Side-chain changes in a minibinder against a Sphingomonas TonB domain protein

The target is a TonB C-terminal domain-containing protein from Sphingomonas, and the sequence used may represent a single domain: MTLLTLLTLVQAMPLVPTPVPAAPPIARSPIDWAALPPLPYRRTPQPTTSMVNFVVTELRRNECPRPMPVMGRTQLQVDVAVLIGEDDLVRATIPRAIGCPTVEQYGAGLVVSFARGNLMPHFVKGGSWYRASLRFDWTE

The starting design is a 71-residue minibinder: MTYEEQAEKMTLEELYALFRPLVELDEKGPEEIDVDQAIALGDEVEKKNPGSPQAAIIYGIAYMAAARRLQ

Backbone model:
């Protein structure tokens, strides 16, 4: 009887929806984005039209904040912190918060796709963090 | 039908439901794919459909989860 009572109390307390998620510390702590060296692509990637269209659709669908248009053009930058291991492979990504989790996650994944077979050799002991910046540009 | 074939056709909502344990800390979801399995799935989808939204979302989920686990 006593064990069941204790379990009931524990279950009631964890119903609060905000236990600390296992959020990446870099994503939750201030990242010095300017201090991160740029991800060293062999060929600098450019988002395709279909990738831009995906971002625009998701921004609209999720009612996310958008940058102010300038001369009828809108530019959205998605910054991603990228951990490259000693083997020059991507190990982890952390997107910069822009108020649009879907686009943040999409950008974090696009960087992995763009980096695939496309990084200058570095072989940094212990790995290193870089900044990958995606620029989505469209007219409205 | 393989996971790769299913993932290529999934909507964003379906992908988030599949990978919910990696996106959130809710460990009580249905049978989940771990980080290594999600990366492997993303690699197969990317190979068949380079730069697809499905591959990018799978990669984003997996590698963001990998970042959380470094801490």
């Amino acid at each position: 009887m006593t064990l069941l009572t204790l379990l009931t109390l524990v279950q009631a307390m964890p119903l609060v929806p905000t236990p600390v998620p296992a959020a990446p510390p870099i994503a939750r702590s201030p990242i010095d984005w300017a201090a991160l060296p740029p991800l060293p692509y062999r060929r600098t990637p450019q988002p395709t039209t279909s990738m831009v269209n995906f971002v625009v659709t998701e921004l609209r669908r999720n009612e996310c904040p958008r940058p102010m248009p300038v001369m009828g053009r809108t530019q959205l930058q998605v910054d991603v912190a990228v951990l490259i291991g000693e083997d020059d492979l991507v190990r982890a990504t952390i997107p910069r918060a822009i108020g649009c989790p879907t686009v943040e996650q999409y950008g974090a994944g696009l960087v992995v796709s763009f980096a695939r077979g496309n990084l200058m050799p570095h072989f940094v002991k212990g790995g290193s963090w870089y900044r990958a910046s995606l620029r989505f540009d469209w007219t409205e | 039908m393989t996971y790769e074939e299913q993932a290529e056709k999934m909507t964003l909502e379906e992908l988030y439901a599949l990978f919910r344990p990696l996106v959130e800390l809710d460990e009580k979801g249905p049978e989940e794919i771990d980080v290594d399995q999600a990366i492997a799935l993303g690699d197969e989808v990317e190979k068949k459909n380079p730069g697809s939204p499905q591959a990018a979302i799978i990669y984003g989920i997996a590698y963001m989860a990998a970042a959380r686990r470094l801490q």

All structures and binding effects described here are computed predictions that await experimental testing.

The first variant combines Ala56Asn, Ile57Val and Ala66Tyr in binder helix 4, and predicted affinity falls sharply. In the parent, the best design so far, Ala56 lies against target Tyr106, Gly109 and Leu110, Ile57 meets the same tyrosine, and Ala66 grazes target Arg91 and Ala92. The variant cannot be placed reliably. Polar asparagine may suit that nonpolar patch poorly, although any of the mutations could be responsible.

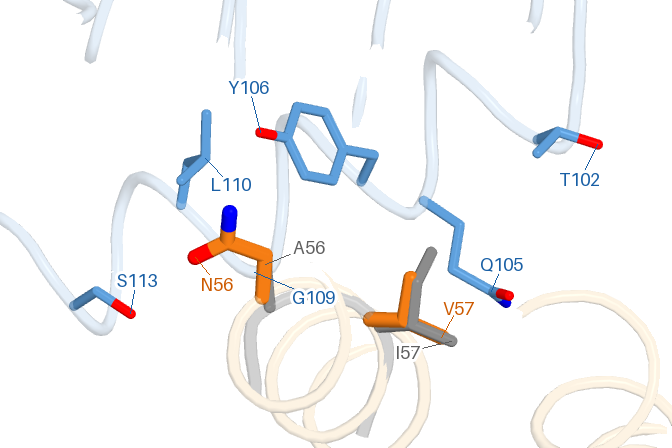
Ala56Asn and Ile57Val overlaid on the parent pose near target Tyr106, Gly109 and Leu110, with old side chains gray, new ones orange and target residues blue. Throughout, dashed lines are the polar contacts of just the one model drawn; the text follows the consensus of the predictions, so the two can differ.

With Asp43Trp and Lys47Trp in helix 3, predicted affinity again falls steeply. Both original residues only brush target Arg116, and the variant has no dependable binding mode. Bulky aromatics may be hard to accommodate at this charged edge.

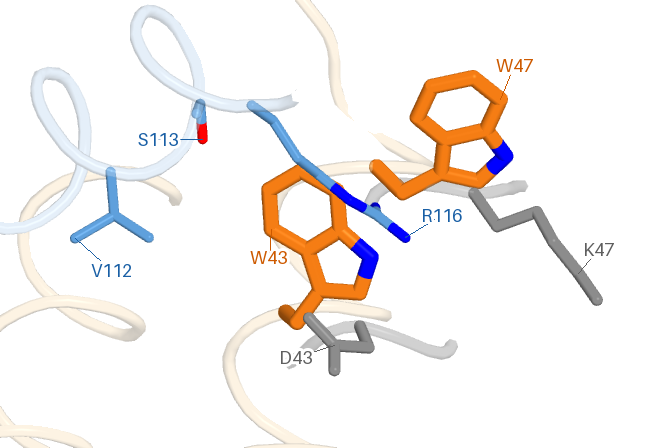
Asp43Trp and Lys47Trp overlaid on the parent pose beside target Val112, Ser113 and Arg116.

Glu46Gln in helix 3 and Pro53Lys in helix 4 bring a large fall in predicted affinity. The binder docks differently: Gln46 still hydrogen-bonds to target Ser113 but loses the glutamate's packing against Ser113 and Arg116, while residue 53 leaves target Phe54 for Thr48. Replacing a compact nonpolar ring with a flexible cation plausibly contributes.

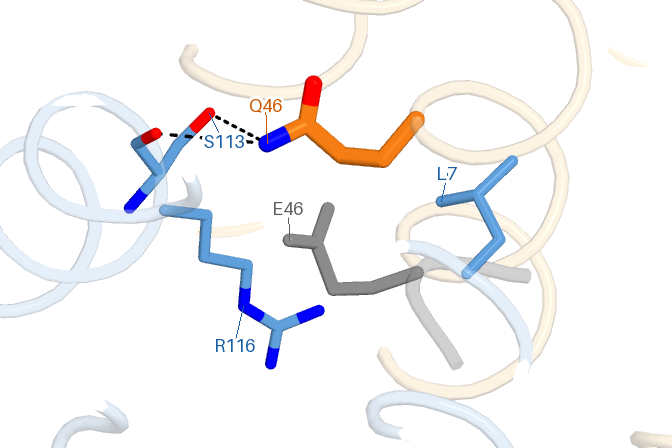
Glu46Gln near target Ser113 and Arg116, with the parent overlaid on the new pose.

Pairing Glu46His with Ile57Phe leaves predicted affinity about the same. Histidine preserves the glutamate's contacts, and Phe57 reaches beyond target Tyr106 to Phe54, Thr102 and Gln105. Binder Tyr16 loses target Thr102, which may offset the ring's broader coverage.

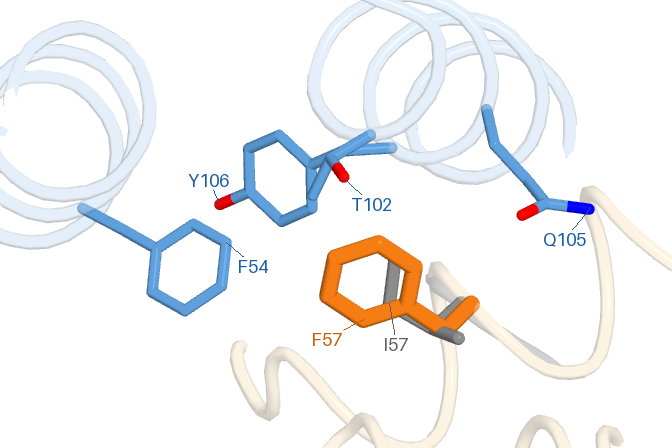
Ile57Phe among target Phe54, Thr102, Gln105 and Tyr106.

For Tyr59Leu and Arg68Gln in helix 4, with Leu70Val in the tail, predicted affinity hardly moves. In a shifted pose, Leu59 gives up the tyrosine's packing against target Gly109 and Val112, Gln68 skims target Pro25, and residue 70 exchanges target Trp129 for Leu83. The binder's Tyr59 ring therefore appears dispensable.

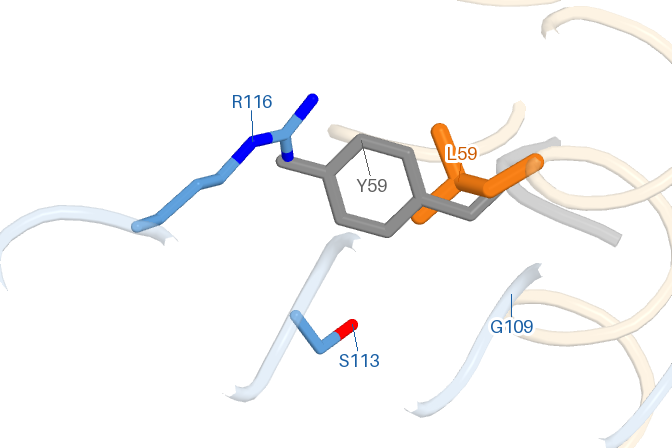
Tyr59Leu near target Gly109, Ser113 and Arg116, with the parent overlaid on the new pose.

The next variant carries Glu46Asp and, in helix 4, Tyr63Phe, and predicted affinity holds steady. Phe63 retains the contacts with target Val90 through Thr93 and Val112, including a backbone hydrogen bond to Thr93, suggesting that the hydroxyl matters little. The shorter Asp46 disengages, and the binder shifts, releasing Leu12 from target Phe54 and Glu58 and breaking Glu13's salt bridge to target Arg61.

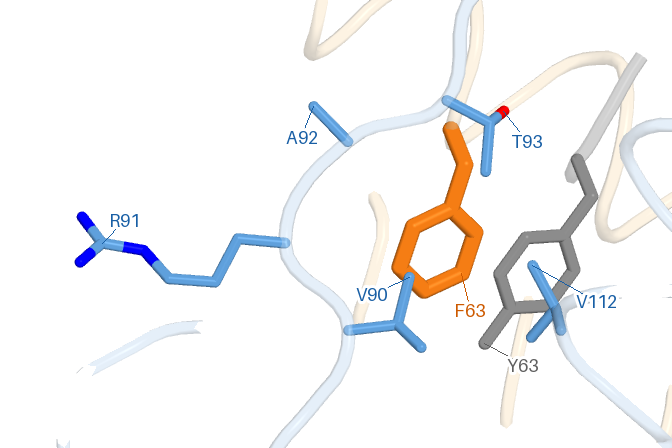
Tyr63Phe against target Val90 through Thr93 and Val112, with the parent overlaid on the new pose.

Leu25Val in helix 2 and the loop mutation Gly51Val make no appreciable difference to predicted affinity. Residue 25 stays off the interface. Val51 turns a glancing contact with target Met51 into packing, but the pose shifts and binder Met64 loses target Ala108, perhaps cancelling the benefit.

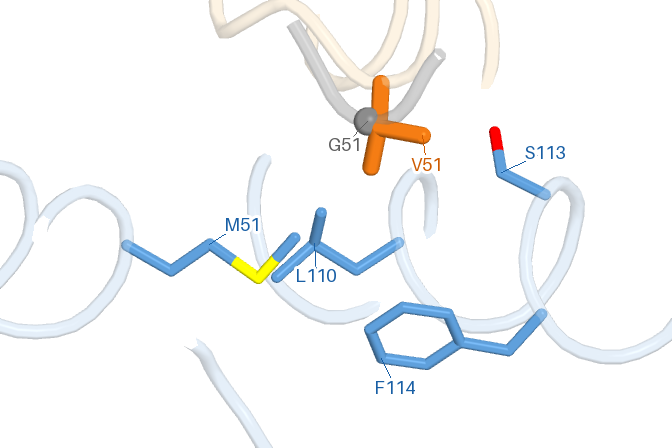
Gly51Val near target Met51, Leu110, Ser113 and Phe114.

When the loop mutation Ser52Asp accompanies Arg68Tyr, predicted affinity rises, and this variant becomes the parent. Neither position touches the target consistently before or after, so direct contacts do not explain the gain. The binder shifts, bringing Pro53 onto target Tyr106 and Ile57 onto target Phe54, while its Leu12 packing and Glu13 salt bridge disappear.

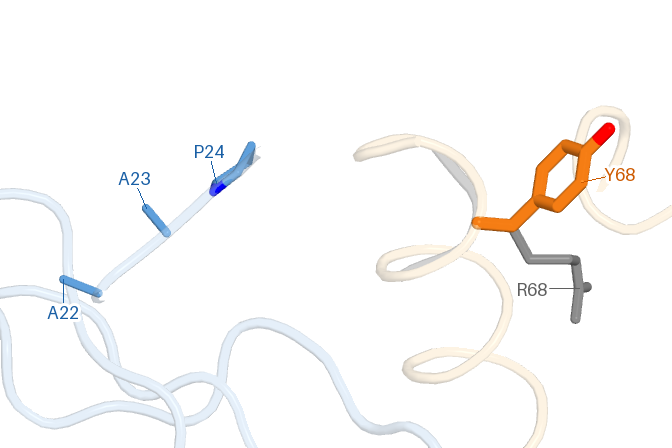
Arg68Tyr with target Ala22, Ala23 and Pro24.

On adding Ala7Leu in helix 1, Asp26Asn in helix 2 and Ala56Pro, predicted affinity rises again, and all three are carried forward. Residue 7 remains away from the interface, Asn26 now grazes target Ala22, Ala23 and Gln105, and binder Gln71 reaches target Arg28. Proline, compact and nonpolar like alanine, covers the same target Tyr106, Gly109 and Leu110. No single mutation can be credited.

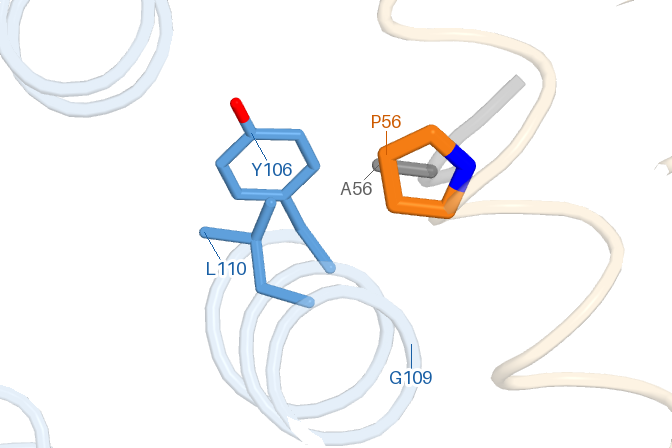
Ala56Pro against target Tyr106, Gly109 and Leu110.

Asn26Tyr with Pro56Leu gives much the same predicted affinity as this new parent. Tyr26 drops the asparagine's light contacts, and leucine occupies the proline's patch. A shift of the binder, possibly making room for it, returns Pro53 to target Tyr106 and lifts Tyr59 off target Gly109 and Val112.

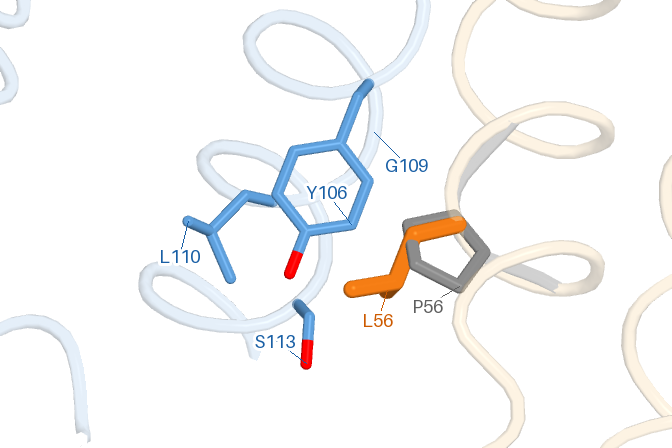
Pro56Leu near target Tyr106, Gly109 and Leu110, with the parent overlaid on the new pose.

With Gln54Tyr, Pro56Trp and Ala67Arg, all in helix 4, predicted affinity falls far below the parent's. Previously, Gln54 rests on target Val16, Pro56 on the patch around target Gly109, and Ala67 on target Ile94. No credible complex emerges after mutation. Tryptophan may overfill its site, and arginine would put charge against a hydrophobic partner, but these effects cannot be separated.

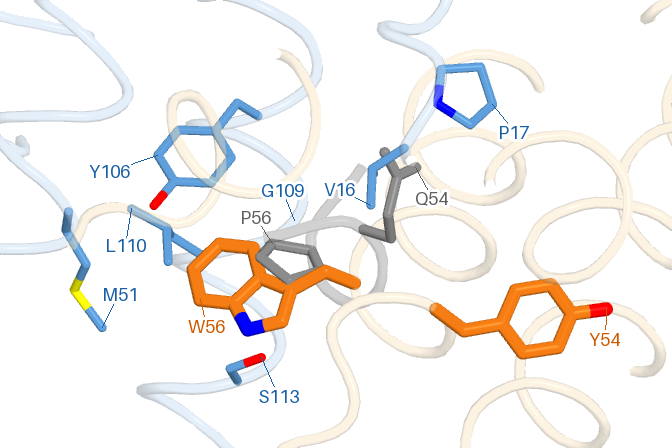
Pro56Trp and Gln54Tyr overlaid on the parent pose near target Val16, Pro17, Tyr106 and Leu110.

Combining Glu27Gly in helix 2 with Gly60Lys and Met64Gln in helix 4 also makes predicted affinity fall heavily. In the parent, Glu27 contacts target Val20, Gly60 skims target Gln105, Ala108 and Gly109, and Met64 lies against target Pro95, Gln105 and Ala108. The variant's placement is uncertain. One possibility is that lysine cannot fit where glycine lets the helices approach closely.

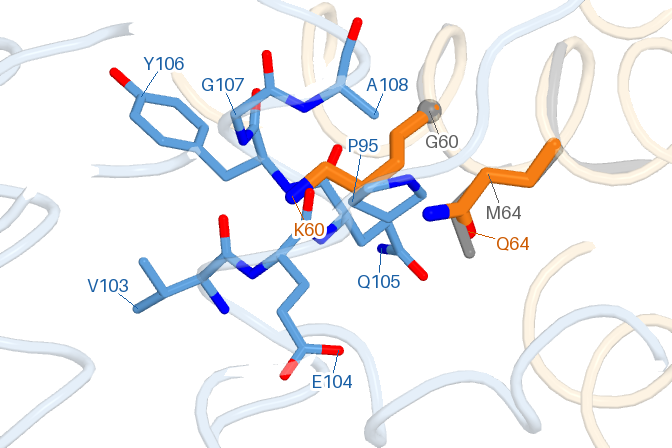
Met64Gln and Gly60Lys overlaid on the parent pose near target Pro95, Gln105 and Ala108.

After Pro53Tyr and Pro56Ile, predicted affinity is essentially unchanged. Tyr53 keeps target Phe54, and Ile56 keeps target Tyr106, Gly109 and Leu110, consistent with both sites accepting other hydrophobic shapes. The shifted pose adds hydrogen bonds from binder Asn26 to target Gln105 and from binder Tyr63 to target Arg116, without net benefit.

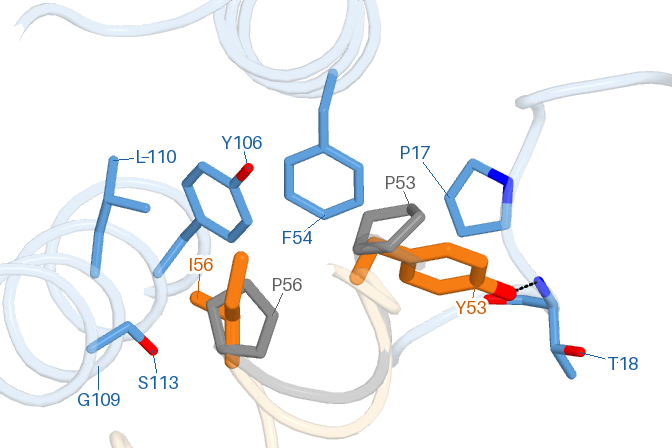
Pro56Ile and Pro53Tyr near target Phe54, Tyr106, Gly109 and Leu110.

Tyr16Asp and Phe19His, both in helix 2, cause predicted affinity to fall. Residue 16 has no persistent contact in either design, His19 loses the phenylalanine's light touch on target Pro17, and binder Gln71 leaves target Arg28 as the pose shifts. These small changes explain little, though polar replacements might unsettle the helix's packing.

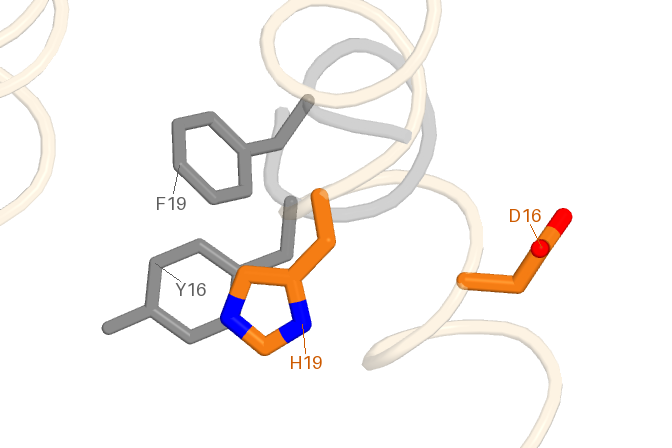
Phe19His and Tyr16Asp, with the parent overlaid on the new pose and no target residue close enough to draw.

With the loop mutation Asn49Arg and Met64Thr, predicted affinity rises, making this variant the parent. Arg49 newly brushes target Leu15. Thr64 keeps target Pro95 and trades the methionine's other packing for hydrogen bonds to target Gln105 and to both the backbone and side chain of Thr93. Binder Leu12 and Tyr16 settle against target Leu15, and Val23 against target Pro21, while binder Tyr59 and Gln71 lose their packing. Threonine's short polar side chain plausibly suits these partners, although its effect is not isolated.

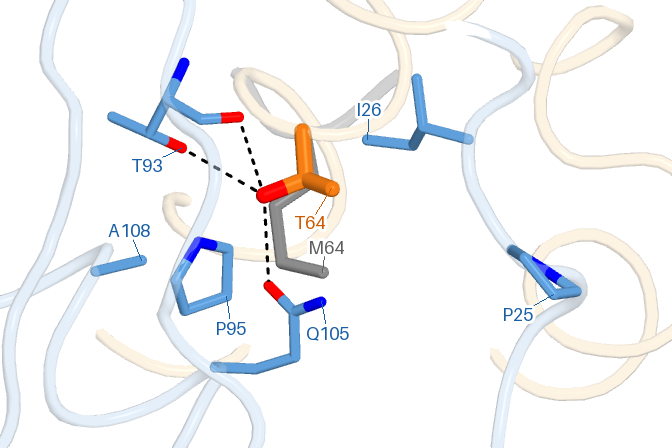
Met64Thr among target Thr93, Pro95, Gln105 and Ala108.

When Glu13Phe in helix 2 is combined with Pro56Leu, predicted affinity falls. Phe13 loses the glutamate's slight contact with target Leu15, while Leu56 retains the proline's partners. Helix 2's newly acquired packing against target Leu15 and Pro21 disappears, which may explain the decline. Leucine was tolerated earlier, so either Phe13 or the changed background could be responsible.

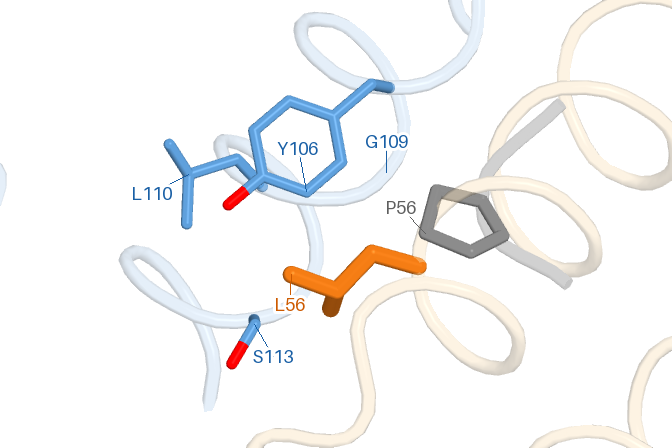
Pro56Leu beside target Tyr106, Gly109, Leu110 and Ser113.

The best design carries Ala7Leu, Asp26Asn, Asn49Arg, Ser52Asp, Ala56Pro, Met64Thr and Arg68Tyr. Its interface is modelled with confidence, and its predicted affinity is far above that of the starting design. Its sequence is: MTYEEQLEKMTLEELYALFRPLVELNEKGPEEIDVDQAIALGDEVEKKRPGDPQAPIIYGIAYTAAAYRLQ

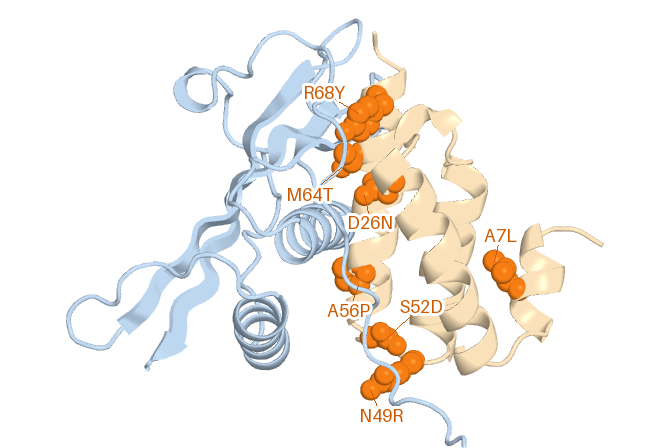
The final complex, with the target pale blue, the binder pale orange and side chains that differ from the start as orange spheres.

The predictions favor an interface carried by binder helix 4. Positions 53 and 57 suit hydrophobic or aromatic side chains against target Phe54 and Tyr106, and position 56 a compact nonpolar residue over target Gly109 and Leu110. Tyrosine or phenylalanine at 63 covers the surface around target Ala92, and threonine at 64 offers hydrogen bonds to target Thr93 and Gln105. In the best design, helix 2 also lines the target's proline-rich loop, Tyr68 meets target Pro24 and Ile26, and Asp43 forms a salt bridge with target Arg116.

The predictions also favor keeping binder positions 60, 66 and 67 small and 16 and 19 aromatic, while avoiding lysine at 53, asparagine or tryptophan at 56, and paired tryptophans at 43 and 47. Each of these cautions is inferred from mutations made in combination.